The target was the toluene tolerance protein Ttg2D, from Alcanivoracaceae.

Target sequence: MKRLWQQLLSIPLLVLGLSTLAQAQDPDDVIRDAVESLTQRIDAERERMSRDPAYTRMVVTEELENLVDFRRITRLVMGEHFDAASRDQRNAFLERFRASLVQTYAAGVTMYTGQQIQVLPMGEGDVRGNRARVQMEFTTDSGRVVPIAYTLFQSDDQWRVDNVIVNGLNLGRVFRAQFEQAMAQYNGDIDQVIANWSAEVEVEGANPAEAVEEATGGA

Starting minibinder sequence: LEEKLKNSIEDPEDKKVFEQMMKLARKLGGPAIADLQLFAYLFALGLIDRENAKKAIKKYEKLAS

In silico complex, binder last:
């Protein structure tokens, strides 16, 4: 009898402990932790990452998977074409966009050499319902301070990034403009836009570089 | 966007570096165009210093040969 009661009390206490460990972070702490995780990994593995592009893409994929809201970004980027797309087309674009973003970020990893990154404290009005804005400052090797703002959305008690503004340039709007340009280039054929969004996603035998040249060359 | 970013660059030498990166990206095409265009944009946004931009140019010029 006493052992059963002690076990029953221990189970609720264990669950409470796990719940507190899984407690949602504040939006600025999400960004701060992601920056620290990535920079520490770059510092520890720089030589391997520089000689192994596939490994670098794997590392970046791991860092982005829980940080970025790819579903919300896909909706933002596709804009008015999102509702007209099928579920399979939306998922296909999500995967193509993710792969393109991973490649882009992986290419950018080599630029980090220990520069100062400071996530600023959040002020009043930086959180409004399920939306947040987190400001960050990146100091270059020459001492230039570059402002970066992240927008985040909270879903299931988890903040994820759905847009980035770098030095005043809204990257979500840049990607939407690129999608609209591709839609015009392919006469509204979403499948062609998706197929030609990033050449590096395709297998070498299918030669994504040739497909991208034909699709994006604008000739 | 390219013209907006180019016009946002105040230093004439940096503007030349940006134009060189964009010209090279258009000349190469393929997967290299996406990478080098990204580097050019990051440079225009101030995230890459001039020396790192020049290293990127050298890297992609080798890939063209």
């Amino acid at each position: 009898m006493k052992r059963l009661w002690q076990q029953l009390l221990s189970i609720p206490l264990l669950v409470l402990g796990l719940s507190t460990l899984a407690q949602a972070q504040d939006p600025d702490d999400v960004i701060r932790d992601a920056v620290e995780s990535l920079t520490q990994r770059i510092d520890a593995e720089r030589e391997r990452m520089s000689r192994d592009p596939a490994y670098t893409r794997m590392v970046v994929t791991e860092e982005l998977e829980n940080l970025v809201d790819f579903r919300r970004i896909t909706r933002l980027v596709m804009g008015e074409h999102f509702d007209a797309a099928s579920r399979d087309q939306r998922n296909a674009f999500l995967e193509r966009f993710r792969a393109s973003l991973v490649q882009t970020y992986a290419a950018g990893v080599t630029m980090y050499t220990g520069q100062q990154i400071q996530v600023l404290p959040m002020g009043e009005g930086d959180v409004r319902g399920n939306r947040a804005r987190v400001q960050m400052e990146f100091t270059t090797d020459s001492g230039r301070v570059v402002p970066i703002a992240y927008t985040l959305f909270q879903s299931d008690d988890q903040w994820r990034v759905d847009n980035v503004i770098v030095n005043g340039l809204n990257l979500g709007r840049v990607f939407r403009a690129q999608f609209e340009q591709a839609m015009a280039q392919y006469n509204g054929d979403i499948d062609q836009v998706i197929a030609n969004w990033s050449a590096e996603v395709e297998v070498e035998g299918a030669n994504p570089a040739e497909a991208v040249e034909e699709a994006t060359g604008g000739a | 966007l390219e013209e907006k970013l180019k016009n946002s660059i105040e230093d004439p030498e940096d503007k030349k570096v940006f134009e060189q990166m964009m010209k090279l990206a258009r000349k190469l095409g393929g997967p290299a165009i996406a990478d080098l265009q990204l580097f050019a944009y990051l440079f225009a946004l101030g995230l890459i210093d001039r020396e790192n931009a020049k290293k990127a140019i050298k890297k992609y010029e080798k890939l063209a040969s």

Every structure and binding outcome here was computed, and none was checked by experiment.

## Mutant 1: L45D

Carrying L45D, the binder was predicted to hold the target more weakly than the starting design did. The mutation put a charge in place of a hydrophobic side chain in helix 3. Neither version could be placed reliably on the target, so we had no contacts to explain the loss. The start remained our best so far, the parent sequence.

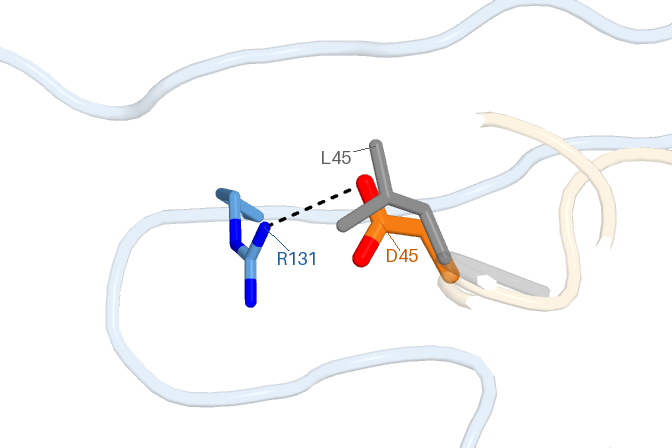
L45D near target R131, with the old binder laid onto the new pose, the old side chain in gray, the new one in orange and the target in blue. Dashes in these pictures mark polar contacts in a single prediction; the text follows the consensus of the predictions, so the two can differ.

## Mutant 2: D35F

With D35F, predicted binding suffered. This was the opposite kind of swap in helix 3, an acid for an aromatic ring. The binding mode was uncertain both before and after, which left the cause open, and the mutation was dropped.

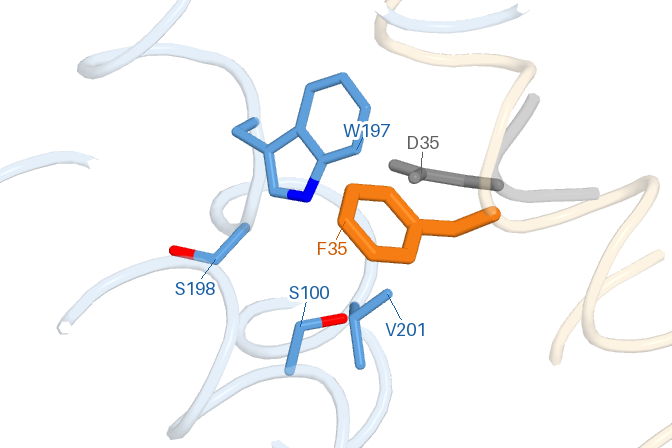
D35F with target S100, W197, S198 and V201, the old binder overlaid on the new pose.

## Mutant 3: D49S

The outcome of D49S was a loss in modelled engagement of the target. Serine took a negative charge out of a binder loop, but without a dependable pose for either version, we could not say what that charge had been doing. D49 stayed.

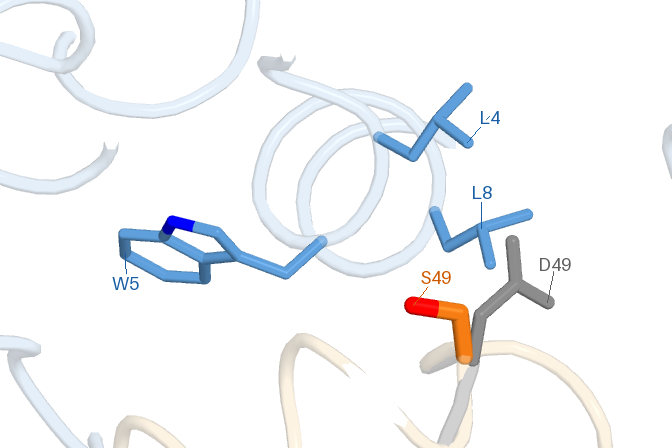
D49S with target L4, W5 and L8, the old binder overlaid on the new pose.

## Mutant 4: L38S

In predicted binding, the L38S mutant was greatly improved. The binder now settled into a well-defined position, with S38 in helix 3 resting against target T104. Plausibly, leucine had been too bulky for this close, polar spot, and the small serine let the helix sit down. This mutant became the parent sequence.

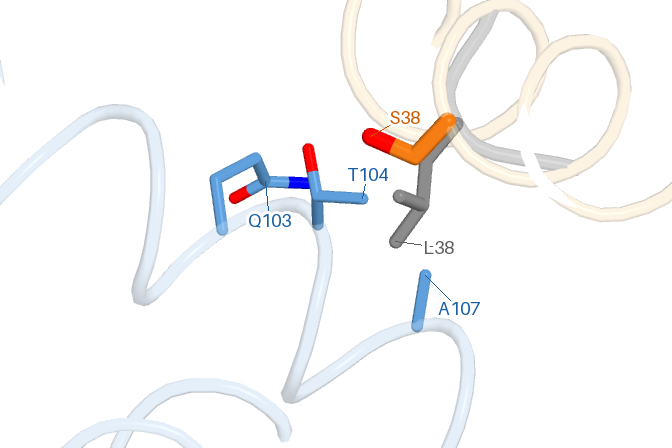
L38S with target Q103, T104 and A107, the old binder overlaid on the new pose.

## Mutant 5: K27R and L45D

Our model suggested that K27R with L45D severely hindered recognition of the target. Binder K27, in helix 2, had made no lasting contact. L45, however, had lain against target V166 and L169 while its backbone hydrogen-bonded to N167. The mutant lost its defined pose. Burying an acid among hydrophobic side chains seemed the likelier cause, although the two mutations were not separated here. Neither was kept.

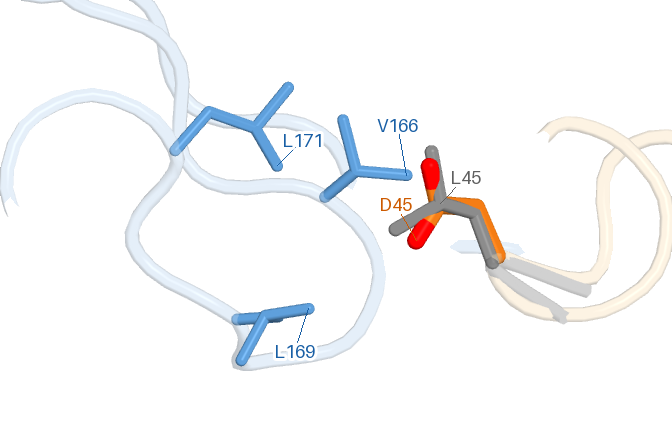
L45D with target V166, L169 and L171, the mutant laid onto the earlier pose.

## Mutant 6: D49Q

Carrying D49Q, the binder formed a far weaker predicted interaction than the parent sequence. Binder D49 had hydrogen-bonded to target T140 and S142 and to the backbone of D141 and S142. Despite the like charge of D141 nearby, it had also made a salt bridge with target R144. With glutamine, no reliable placement emerged, probably because a longer, neutral side chain could not sustain that network. The aspartate was retained.

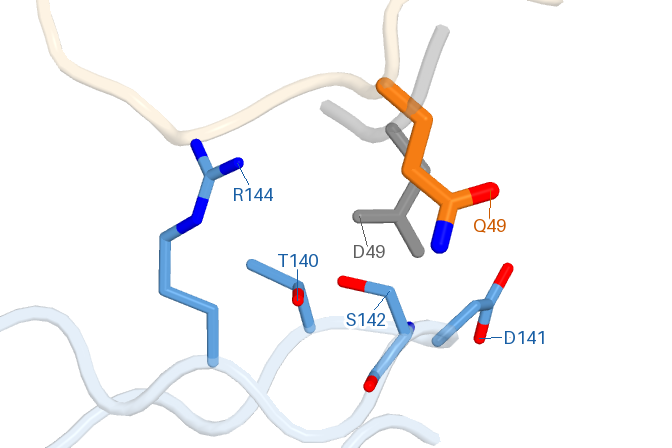
D49Q with target T140, D141, S142 and R144.

## Mutant 7: L1M and R26K

When it came to L1M with R26K, computed binding suffered badly. L1, at the binder's tip, had touched target Q178, while R26 in helix 2 had no consistent partner at this stage. Both swaps were chemically mild, yet the pose became uncertain. The contacts did not explain so large an effect, and the pair was discarded.

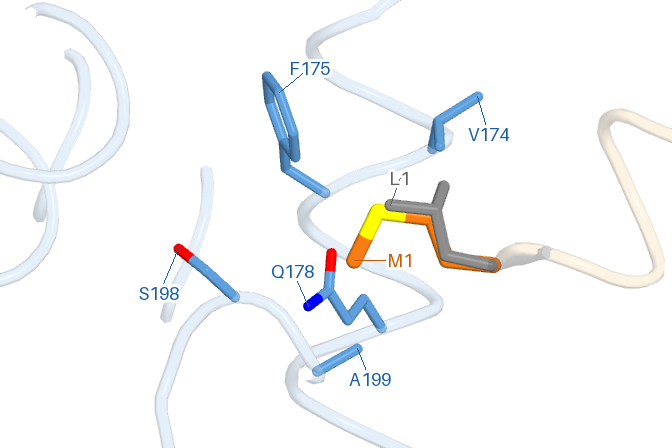
L1M with target V174, F175, Q178, S198 and A199, the mutant laid onto the earlier pose.

## Mutant 8: I48W

The result of I48W was a large loss in predicted engagement. Binder I48, in the loop beside D49, had leaned on target M111. With tryptophan, the binder no longer had a clear place on the target. The big ring may have crowded M111 or displaced the loop, and the parent sequence kept its isoleucine.

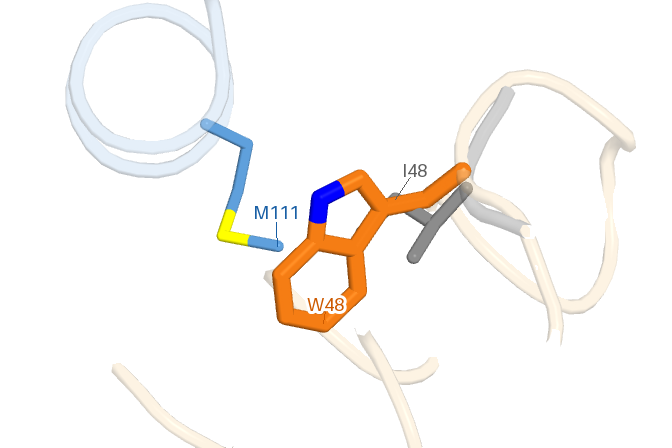
I48W with target M111, the mutant laid onto the earlier pose.

## Mutant 9: D49M

As for binding, the D49M mutant was predicted to be heavily impaired. Methionine could replace neither the aspartate's hydrogen bonds to target T140 through S142 nor its salt bridge to R144, which probably explained why no trustworthy pose remained. The parent sequence stood.

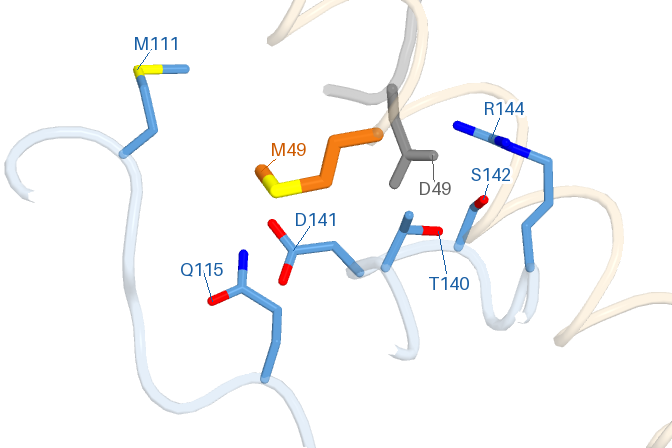
D49M with target T140, D141, S142, R144 and nearby residues, the mutant laid onto the earlier pose.

## Mutant 10: K4I

Our model suggested that K4I greatly enhanced recognition. In binder helix 1, lysine had touched only target V174, whereas isoleucine covered both V174 and A177. A branched hydrocarbon presumably suited this nonpolar helix surface better than a flexible, charged side chain. Elsewhere, binder Q37 gained a hydrogen bond to the backbone of target A199. K4I joined L38S in the parent sequence.

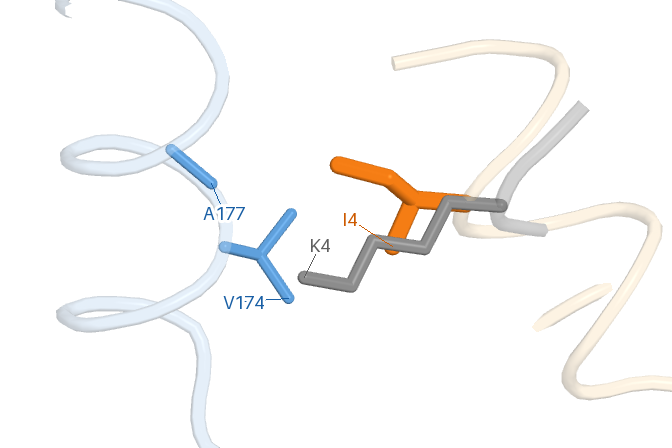
K4I with target V174 and A177.

## Mutant 11: E2N and A56I

Carrying E2N and A56I, the binder was expected to grip the target more strongly than the parent sequence did. Neither original residue had made a steady contact. Now N2, in helix 1, lay against target E200 and hydrogen-bonded to it through the binder's backbone, while I56, in helix 4, reached target M111.

Removing an acid near E200 may have helped, as may the added hydrophobic contact, but we could not divide the credit. Both mutations were carried forward, although hydrogen bonds were lost from binder D35 to target Q103 and from binder Q37 to the target's A199 backbone.

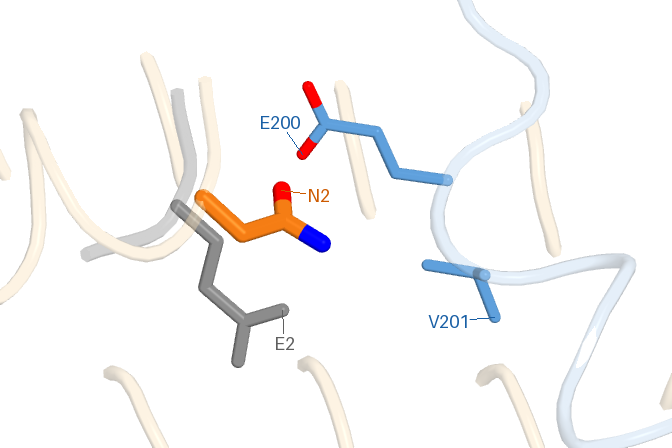
E2N with target E200 and V201.

## Mutant 12: S38D and L42I

With S38D and L42I together, modelled binding suffered. In helix 3, D38 went beyond serine's contact with target T104, hydrogen-bonding to Q103 and T104 and touching A107. Binder position 42 shifted from target T104 and A107 to A107 and G108, and binder A34 came away from Q103.

So new hydrogen bonds were no guarantee of a better design. The larger, charged aspartate or the differently branched isoleucine might have nudged the helix out of place. Both were set aside.

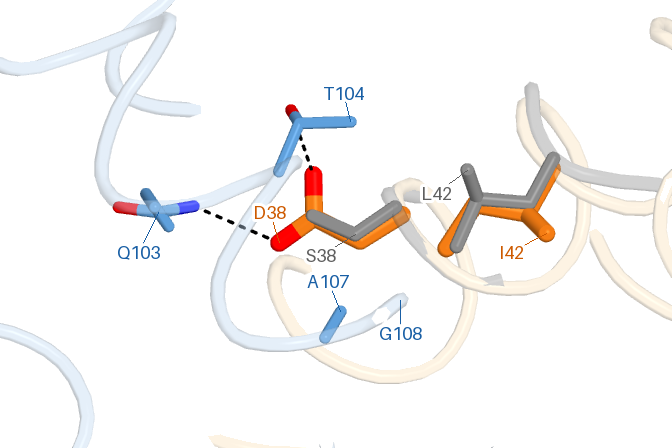
S38D and L42I with target Q103, T104, A107 and G108.

## Mutant 13: I33V and A34L

The outcome of I33V with A34L was essentially no change in predicted engagement. In helix 3, V33 kept the contact with target V201 and added V203, while L34 kept target Q103 and added V212 and A215. These extra contacts toward the target's C-terminus brought no evident net benefit, and the parent sequence stayed as it was.

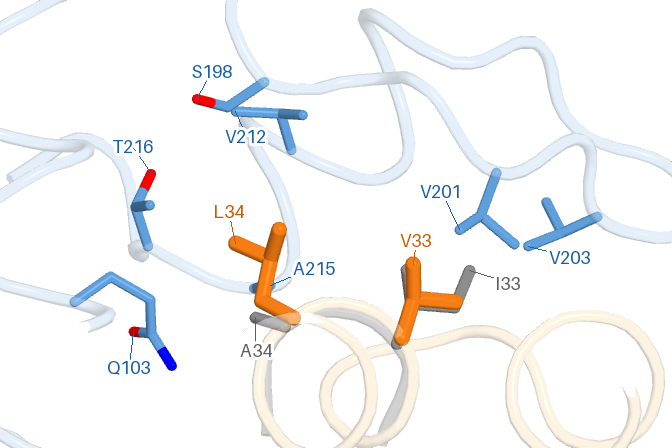
I33V and A34L with target residues including Q103, V201, V203, V212 and A215.

## Mutant 14: L1F and L45A

In computed binding, the mutant with L1F and L45A was severely impaired. Binder F1 kept leucine's contact with target Q178, added V174 and F175, and traded a backbone hydrogen bond to E200 for bonds to Q181 and E202. Binder A45 still touched target V166, but lost L169 and the backbone bond to N167. Binder S8 also left L169, while D35 regained its bond to target Q103.

Uncovering L169 was a plausible cause, though the phenylalanine could have contributed too. Neither mutation went forward.

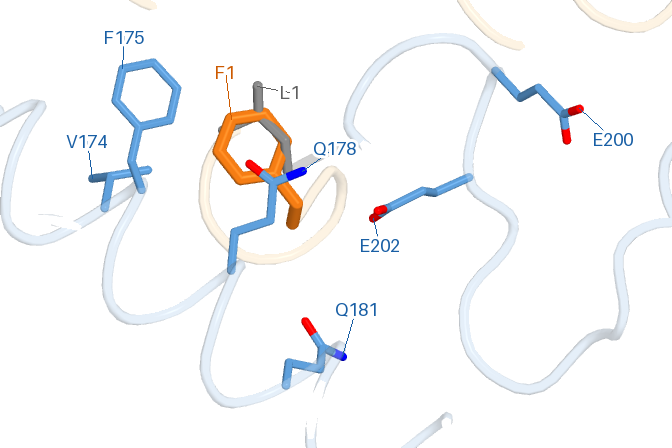
L1F with target V174, F175, Q178, Q181, E200 and E202.

## Mutant 15: D49S

Our model suggested that D49S, now made in the current parent sequence, hindered recognition. This time we could follow the contacts. Serine made a hydrogen bond to target D141, but the bonds to T140 and S142 and the salt bridge to R144 were gone. Relieving the repulsion from D141 apparently did not repay those losses, so D49 remained.

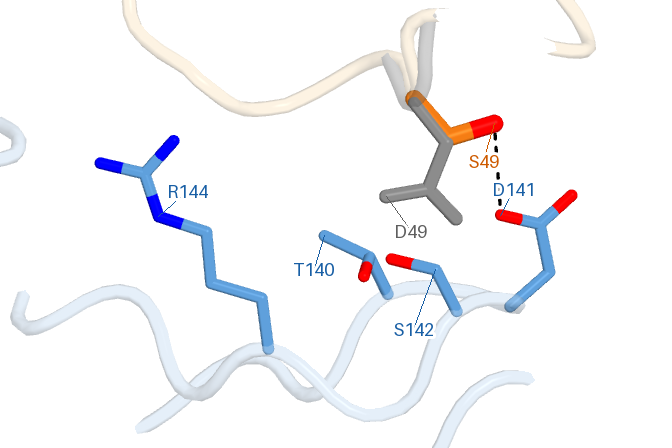
D49S with target T140, D141, S142 and R144.

## What the predictions favored

The best design carried E2N, K4I, L38S and A56I, and was predicted to bind far better than the start, through a well-defined interface.

Final sequence: LNEILKNSIEDPEDKKVFEQMMKLARKLGGPAIADLQSFAYLFALGLIDRENAKKIIKKYEKLAS

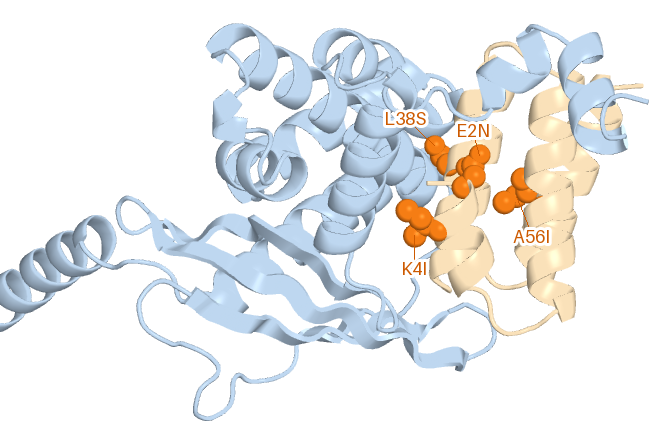
The whole final complex, with the target in pale blue, the binder in pale orange and the side chains that differ from the start as orange spheres.

So what did this target want? The predictions favored a small serine at binder position 38, against target T104, and a hydrophobic isoleucine at position 4, against V174 and A177. At binder position 49 they favored aspartate, which tied together the target's T140 to R144 stretch, over serine, glutamine or methionine.

Nonpolar side chains carried much of the rest. Binder L45 covered target V166 and L169, L47 met target F138, V146 and V166, and L42 lay on target T104 and A107. Binder F39, I48 and I56 gathered around target M111, while binder M22, R26 and I33 met target V201. Several of these were never varied, and I56 was favored only in company with N2, which faced target E200.

The predictions argued against leucine at binder position 38, tryptophan at 48 and an acid at 45. Replacing L1, shrinking L45 and putting an acid at 38 also fared poorly, though only as parts of pairs. Overall, they favored hydrophobic side chains sized to their patches and an intact polar network around binder D49.